# Side-chain replacements in a minibinder against a dehydrogenase domain

The target is a bacterial aspartate/homoserine dehydrogenase NAD-binding domain-containing protein.

Target sequence: MKLKLALIGFGVVGQGLVEILLEDQQKLKQQYGFECQVVAVSDKLKGSAYHPDGLDMAKLLEMVKNNQSLSDYEGAETTGWDSLTTIKKSNANTIVEVSWTDVQTGEPAITHVKTALTAGKHVTMTNKGPVALAAKELGELATQNNVMLKFEGTVMAGTAAINLCLNNLAGAGITEI

Starting binder sequence: MSFTNEQIDAYVDKKAKELIESGEEYDLLHIIFILLDLIQNAPDGKLSKEESHYIIDRTAERLKSN

All structures and binding effects described here come from computation rather than measurement.

## The binder's second helix and its neighbours

Does a mutant with isoleucine in place of both Gln7 and Phe33, and methionine in place of Ser52, weaken or strengthen the binder's association with the target?

Prediction: It weakens it greatly. On the second helix, Ile33 still meets the target's Lys150 but trades Phe151 for Glu152. On the third, Met52 cannot keep serine's hydrogen bond to target Asp24, and on the first, Ile7 moves from target Leu166 to Ile162. The binder's His30 also loses its hydrogen bond to Lys150. The lost polar contacts may explain the decline, and the starting design remains the running best.

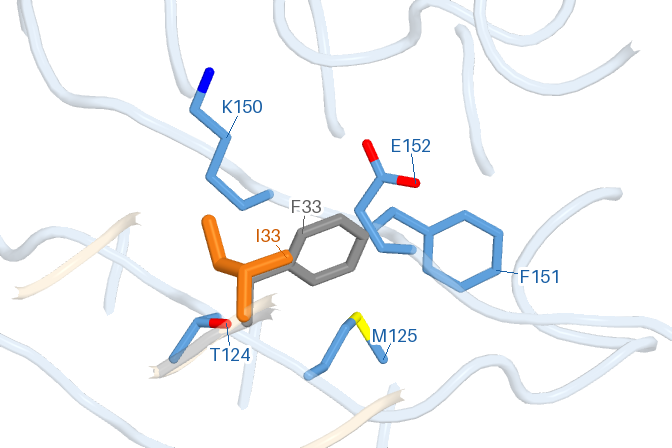
Isoleucine in place of Phe33 near target Lys150, Phe151 and Glu152, with the old side chain gray, the new one orange and target residues blue. Throughout, dashed lines are the polar contacts of just the one model drawn; the discussion ignores those that don't recur across predictions.

What happens to predicted binding with phenylalanine in place of both Leu28 and Leu36, and methionine in place of Ile39?

Prediction: It gets much weaker. All three sit on the second helix, against largely hydrophobic target surface. Phe28 adds target Glu35, Phe36 gives up Leu17 for Val13 and Thr126, and Met39 loses Val13. The binder shifts, and its Leu29 and His30 lose their packing and hydrogen bond, respectively, with target Lys150. The rings may be too bulky here.

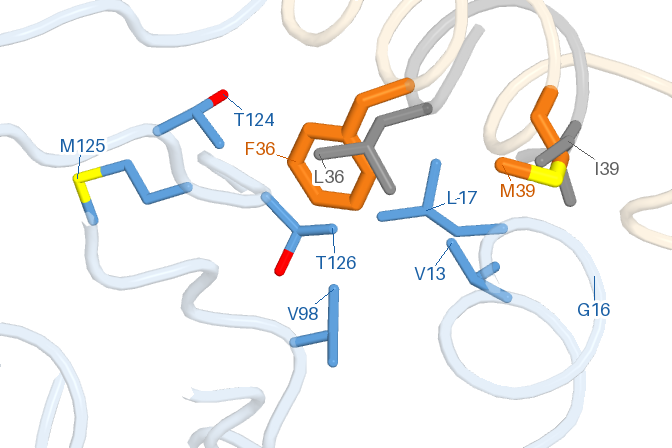
Phenylalanine in place of Leu36 and methionine in place of Ile39, with target Val13, Leu17, Val98 and Thr124 to Thr126.

Which way does predicted affinity move with glutamate in place of Gln7, methionine in place of Leu35 and valine in place of Ile56?

Prediction: Downward. Glu7 leaves target Leu166, and the shorter Val56 on the third helix no longer reaches target Tyr32. Met35 keeps leucine's partners, target Leu17 and Ile20. The binder's Ser52 also loses its hydrogen bond to target Asp24, so the interface seems to loosen in several places.

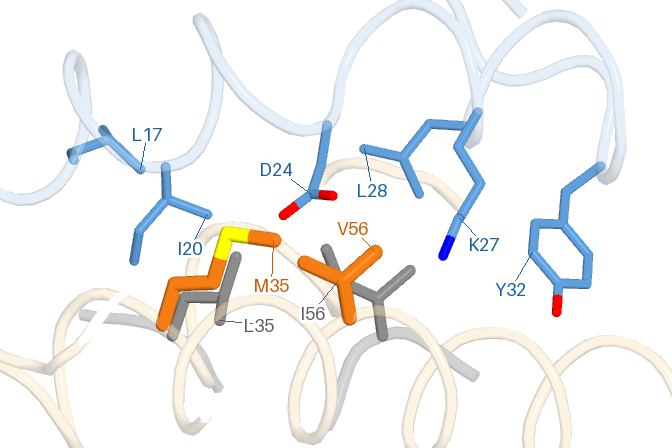
Valine in place of Ile56 and methionine in place of Leu35, with target Leu17, Ile20, Asp24, Leu28 and Tyr32.

Is the mutant with glutamate in place of Asp37 and leucine in place of Ser52 expected to bind more poorly than the running best?

Prediction: Yes, it is a poorer binder. Glu37 gains a hydrogen bond to the backbone of target Asn127, but keeps a negative charge beside target Glu152. Leu52 touches target Ile20 yet, like methionine earlier, cannot hydrogen-bond to Asp24, which suggests that serine's hydroxyl is useful. The binder's His30 also leaves target Lys150.

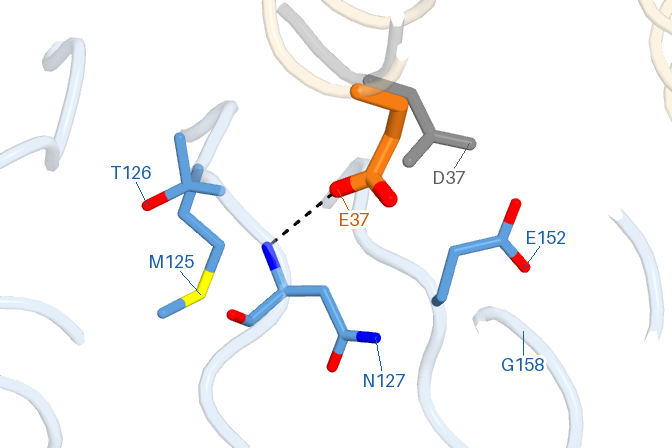
Glutamate in place of Asp37, with target Met125, Thr126, Asn127 and Glu152.

Should asparagine in place of His30, leucine in place of Ile39 and aspartate in place of His53 go into affinity maturation?

Prediction: Yes, together they seem to boost binding. Asn30 preserves the hydrogen bond to target Lys150, and Leu39 lies against target Gly16, Leu17 and Ile20, without isoleucine's Val13 contact. Asp53 meets target Lys27 but exchanges a hydrogen bond to Asp24 for a like-charge encounter. The binder shifts, and its Lys49 forms a salt bridge with that aspartate, possibly compensating. The contacts single out no cause. This mutant becomes the running best.

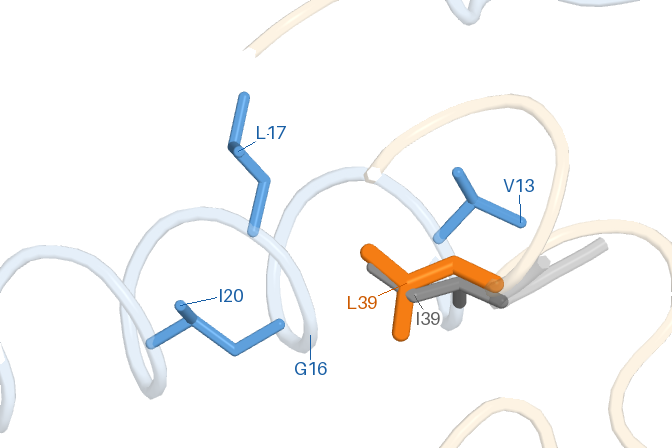
Leucine in place of Ile39, with target Val13, Gly16, Leu17 and Ile20.

Do valine in place of Tyr11 and proline in place of Asp57 weaken or strengthen the modelled association?

Prediction: They weaken it. Neither residue at position 11 holds a steady target contact in this comparison. Asp57, however, makes a salt bridge with target Lys27 and a hydrogen bond with Tyr32, and proline can make neither. Proline may also distort the third helix: the binder shifts and its Ile56 leaves Tyr32. A new bridge from binder Asp53 to Lys27 evidently does not make up the difference.

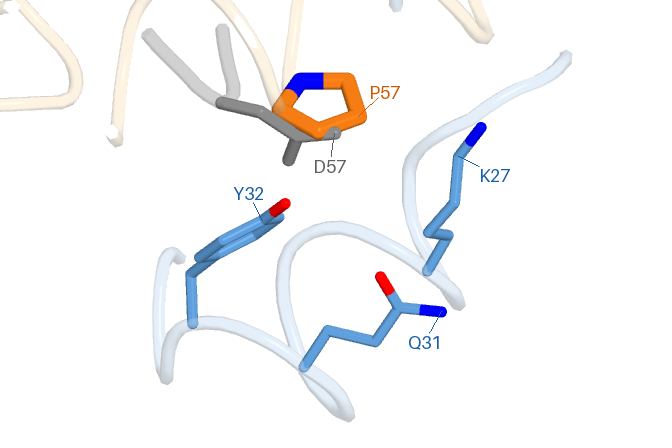
Proline in place of Asp57, with target Lys27, Gln31 and Tyr32.

## Around the target's Thr126, Lys150 and Glu152

What happens to predicted binding if we go with glutamine in place of Asp37 and phenylalanine in place of Gln40?

Prediction: It improves. Neutral Gln37 removes the like-charge pairing with target Glu152 and hydrogen-bonds to the backbone of Met125. Phe40 rests against target Thr126, giving up glutamine's bond to the Asn127 backbone. The binder settles differently, bringing its Phe3 and Gln7 to target Leu166 and Gln7 to Leu169. Relief of repulsion is a plausible cause, though the two replacements are not tested separately. Both enter the running best.

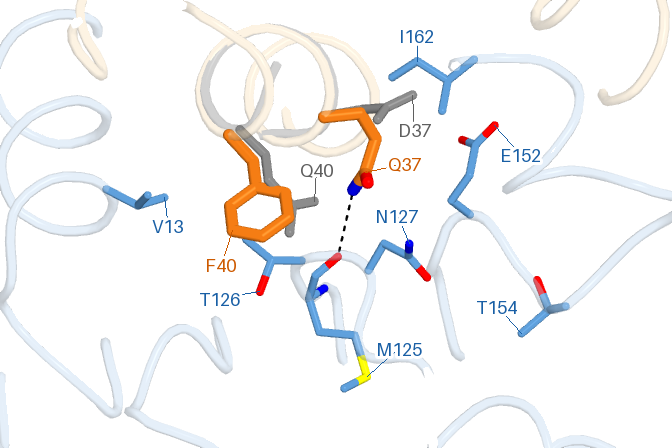
Phenylalanine in place of Gln40 and glutamine in place of Asp37, with target Met125, Thr126, Asn127 and Glu152.

In which direction does computed affinity move with glutamate in place of Lys14, phenylalanine in place of Leu19 and aspartate in place of Glu24?

Prediction: Upward. The direct contacts explain little. Glu14 drops lysine's contact with target Ala161 and only grazes Cys165, Phe19 skims target Lys150 as leucine does, and the binder's loop residue Asp24 keeps the salt bridge to Lys150. The benefit may be indirect, since binder Tyr26 moves from target Phe34 to His122 and Met148, while binder Tyr11 gains Cys165. This mutant is now the running best.

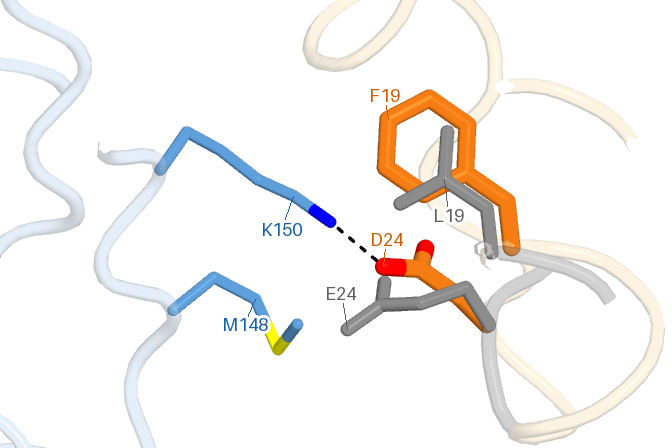
Aspartate in place of Glu24 and phenylalanine in place of Leu19, with target Met148 and Lys150.

Is the mutant with methionine in place of Lys17 and tyrosine in place of Phe40 a poorer predicted binder than the running best?

Prediction: No, it is about equivalent. Position 17 on the first helix has no steady target contact either way. Tyr40 sits against target Thr126 just as phenylalanine does, its hydroxyl finding no lasting partner. Either ring seems to serve, and the running best is unchanged.

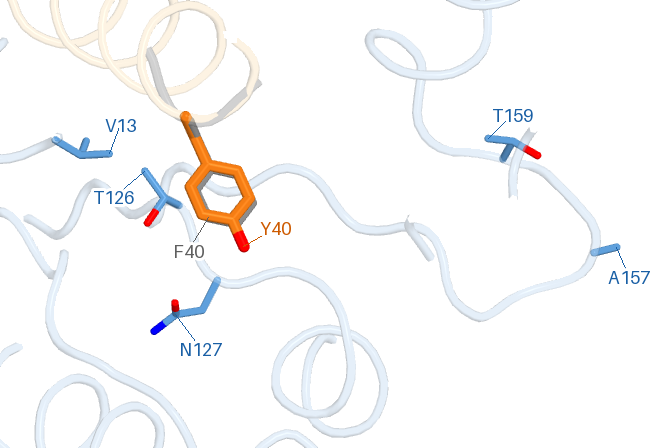
Tyrosine in place of Phe40, with target Val13, Thr126 and Asn127.

Should isoleucine in place of Lys17, phenylalanine in place of Asn30 and glutamate in place of Asp53 be taken into affinity maturation?

Prediction: No, they seem to undermine binding. Phe30 cannot hydrogen-bond to target Lys150, and the binder's Asp24 loses its salt bridge to the same lysine. Glu53 reaches target Lys27 but remains a like charge beside target Asp24, while Ile17 stays clear of the target. Stripping these polar partners from Lys150 is a likely cost, along with binder Gln7's lost bond to the target's Leu166 backbone.

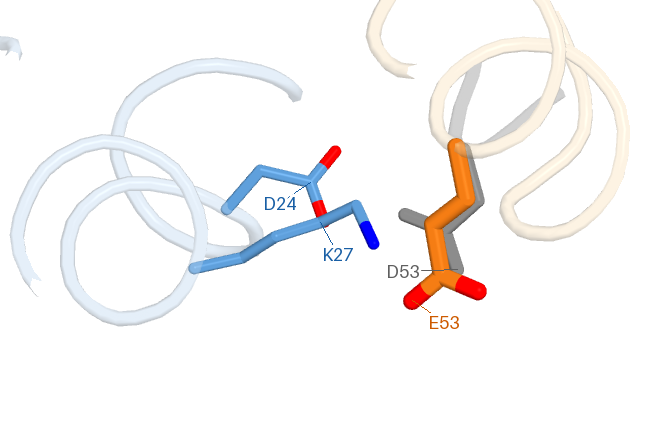
Glutamate in place of Asp53, with target Asp24 and Lys27.

## The hydrophobic patch at the target's Phe34 and the interface rim

Does the mutant with histidine in place of Lys17, aspartate in place of Leu28 and lysine in place of Leu38 associate more weakly or more strongly with the target?

Prediction: More weakly. Asp28 still touches target Leu3 and Phe34, but a carboxylate is probably ill suited to such nonpolar neighbours. Lys38 loses leucine's light contact with target Ile162 and Leu166, and His17 makes no steady contact. The binder's Phe3 and Gln7 also lose interactions with Leu166.

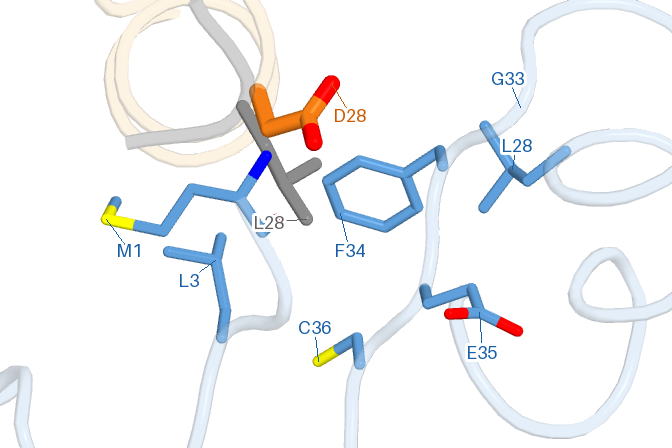
Aspartate in place of the binder's Leu28, with target Met1, Leu3, Phe34 and Cys36.

What becomes of modelled binding with glutamate in place of Gln7, leucine in place of Tyr26 and methionine in place of Phe33?

Prediction: It gets weaker. Glu7 retains target Leu169 but loses Leu166, consistent with a carboxylate being unable to donate glutamine's hydrogen bond to the backbone. In the loop, Leu26 abandons target Met1, His122 and Met148 for Phe34. Met33 keeps the ring's partners, target Lys150, Phe151 and Glu152, so the other two replacements are likelier causes.

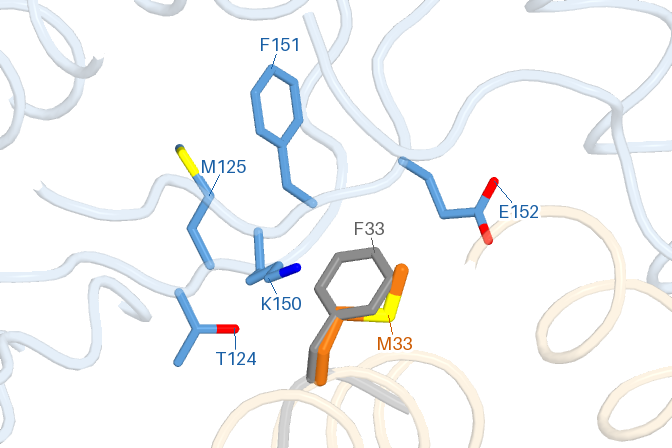
Methionine in place of Phe33, with target Lys150, Phe151 and Glu152.

Which way does predicted affinity go with lysine in place of Glu21, valine in place of Lys46 and arginine in place of Lys64?

Prediction: Nowhere; it stays about level. Position 21 remains away from the target. Near the end of the third helix, Arg64 reproduces lysine's hydrogen bond to the target's Tyr32 backbone and its contacts with Tyr32 and Phe34. Val46 forfeits a loop salt bridge with target Glu19, which therefore looks dispensable. The running best stands.

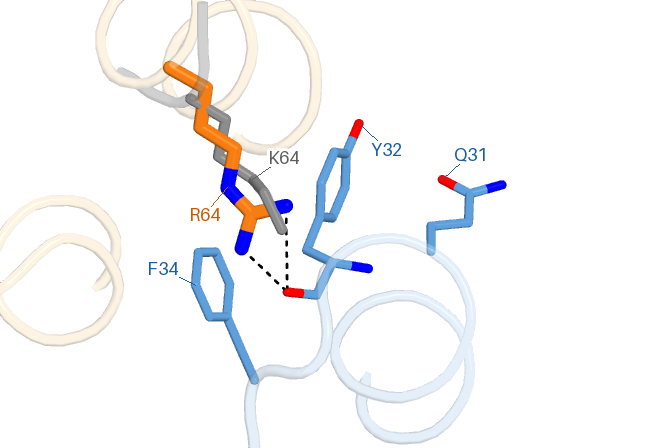
Arginine in place of Lys64, with target Gln31, Tyr32 and Phe34.

With leucine in place of Gln7, phenylalanine in place of Tyr26 and isoleucine in place of Gly45, is the mutant expected to bind more poorly than the running best?

Prediction: Yes, far more poorly. Leu7 leaves target Leu166 and Leu169 for Ile162, losing the backbone hydrogen bond. Phe26, like leucine before it, leaves target Met1, His122 and Met148, here for Tyr32 and Phe34, hinting that tyrosine's hydroxyl helps position the ring. Ile45 only brushes target Leu166, instead of Val12 and Gly16, and may strain a loop that favors glycine's flexibility.

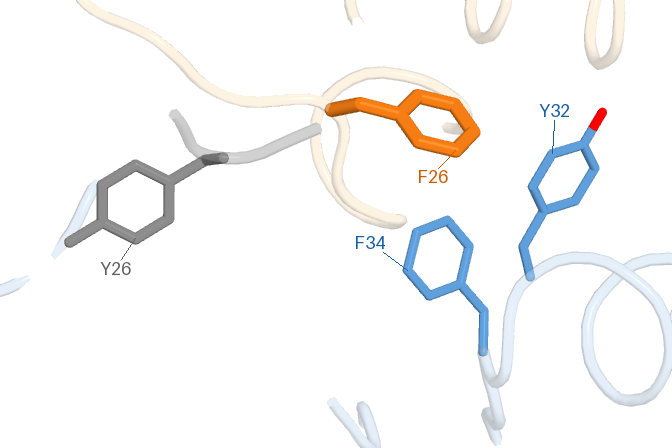
Phenylalanine in place of Tyr26, with target Tyr32 and Phe34 and the old binder laid onto the new pose.

## The target's Leu17 helix and nearby surfaces

Do methionine in place of Gln37, isoleucine in place of Lys49 and phenylalanine in place of Asp53 belong in affinity maturation?

Prediction: They are optional, as binding seems unaffected. Met37 exchanges the hydrogen bond to the target's Met125 backbone for packing against Thr126 and Glu152, suggesting that neutrality matters more here than that bond. Ile49 loses the salt bridge to target Asp24, while Phe53 removes a like charge beside it and leans on Asp24 and Lys27. These effects may cancel, and the replacements are not carried forward.

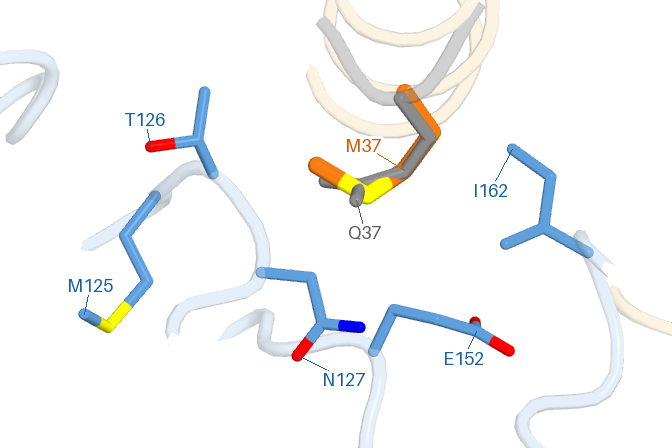
Methionine in place of Gln37, with target Met125, Thr126 and Glu152.

Do phenylalanine in place of Ile32, isoleucine in place of Leu39 and lysine in place of Asn41 weaken or strengthen the predicted association?

Prediction: They weaken it sharply. Phe32 keeps target Leu5 but exchanges Leu17 for Leu3, Leu21 and Cys36, perhaps crowding the hydrophobic patch. Ile39 restores the starting residue and its contact with target Val13. Lys41 leaves target Ile162 and Leu166 and only grazes Glu152. The binder's first helix also loses contacts with Ile162 and Leu166, so wider contact at one site need not mean a better overall fit.

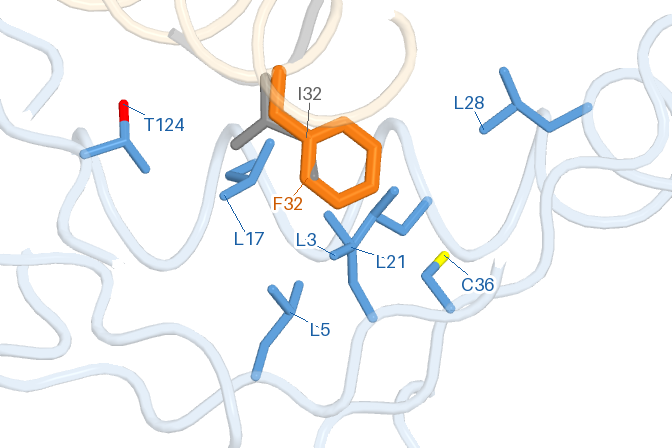
Phenylalanine in place of Ile32, with target Leu3, Leu5, Leu17, Leu21 and Cys36.

What happens to computed binding with tyrosine in place of Phe19, aspartate in place of Asn30 and lysine in place of Asp53?

Prediction: Very little; it is roughly unchanged. Asp30 turns the hydrogen bond with target Lys150 into a salt bridge, while Tyr19 still only skims that lysine. Lys53 bridges to target Glu23 and Asp24, but the binder's Lys49 loses its own bridge to Asp24, and its Lys64 loses packing against target Tyr32 and Phe34. The new charge pairs may simply substitute for old contacts. The running best stays.

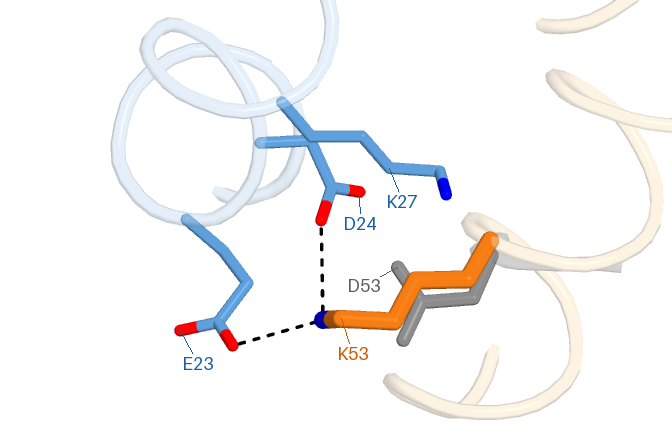
Lysine in place of Asp53, with target Glu23, Asp24 and Lys27.

In which direction does predicted affinity move with valine in place of Tyr11, phenylalanine in place of Leu28 and histidine in place of Leu39?

Prediction: Steeply downward. Val11 keeps target Ile162 but loses Cys165 and the hydrogen bond that tyrosine now makes to Glu152. The more polar His39 leaves target Gly16, Leu17 and Ile20, just reaching Glu19. Phe28 adds the target's Leu28 and Cys36, yet the binder's Ile32 and Leu36 lose target Leu5 and Val96, respectively. The second helix probably seats less well.

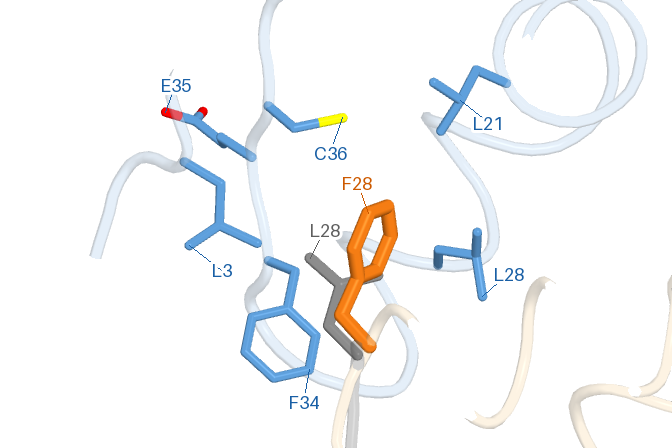
Phenylalanine in place of the binder's Leu28, with target Leu3, Leu28, Phe34 and Cys36.

## What the target asks of a binder

The best design overall carries Glu14, Phe19, Asp24, Asn30, Gln37, Leu39, Phe40 and Asp53. It is predicted to bind far better than the starting design, with a confidently modelled interface.

Final binder sequence: MSFTNEQIDAYVDEKAKEFIESGDEYDLLNIIFILLQLLFNAPDGKLSKEESDYIIDRTAERLKSN

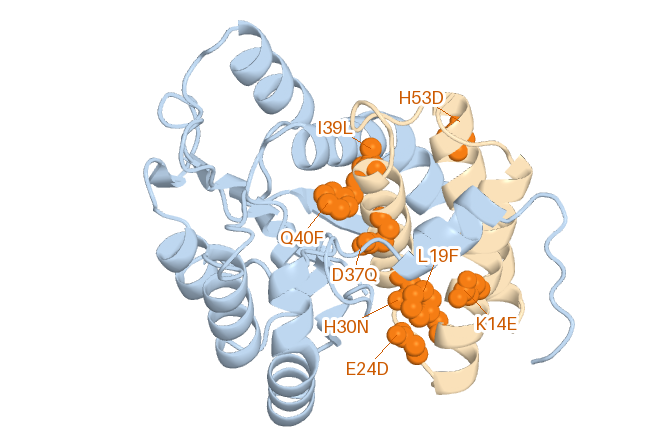
The final complex, with the target pale blue, the binder pale orange and side chains that differ from the start as orange spheres.

Because the replacements come in groups, preferences at single positions are inferences. The predictions favor an aliphatic face on the binder's second helix: Leu28, Ile32, Leu36 and Leu39, against target Leu3, Leu5, Leu17, Ile20, Phe34 and Val96. Mutants that put rings or a charge at these positions all fare worse. Rings fit better at binder position 33, beside target Phe151, and position 40, beside Thr126.

Around this core, the predictions favor polar partners for target Lys150, namely an acidic residue at binder position 24 and asparagine or aspartate at 30, along with an uncharged residue at 37 near target Glu152. They also favor keeping the binder's Gln7 for the target's Leu166 backbone, Tyr11 for Glu152 and Cys165, and Tyr26 for His122 and Met148. On the third helix, they favor Ser52 for target Asp24, and Ile56 and Asp57 for target Tyr32 and Lys27.

Binder positions 46, 49 and 53 appear more tolerant, and extra salt bridges bring no clear predicted gain. The changes to avoid are bulk or charge in the hydrophobic core, proline in the third helix, and hydrophobic replacements that remove the hydrogen bonds at binder positions 7, 30 and 52.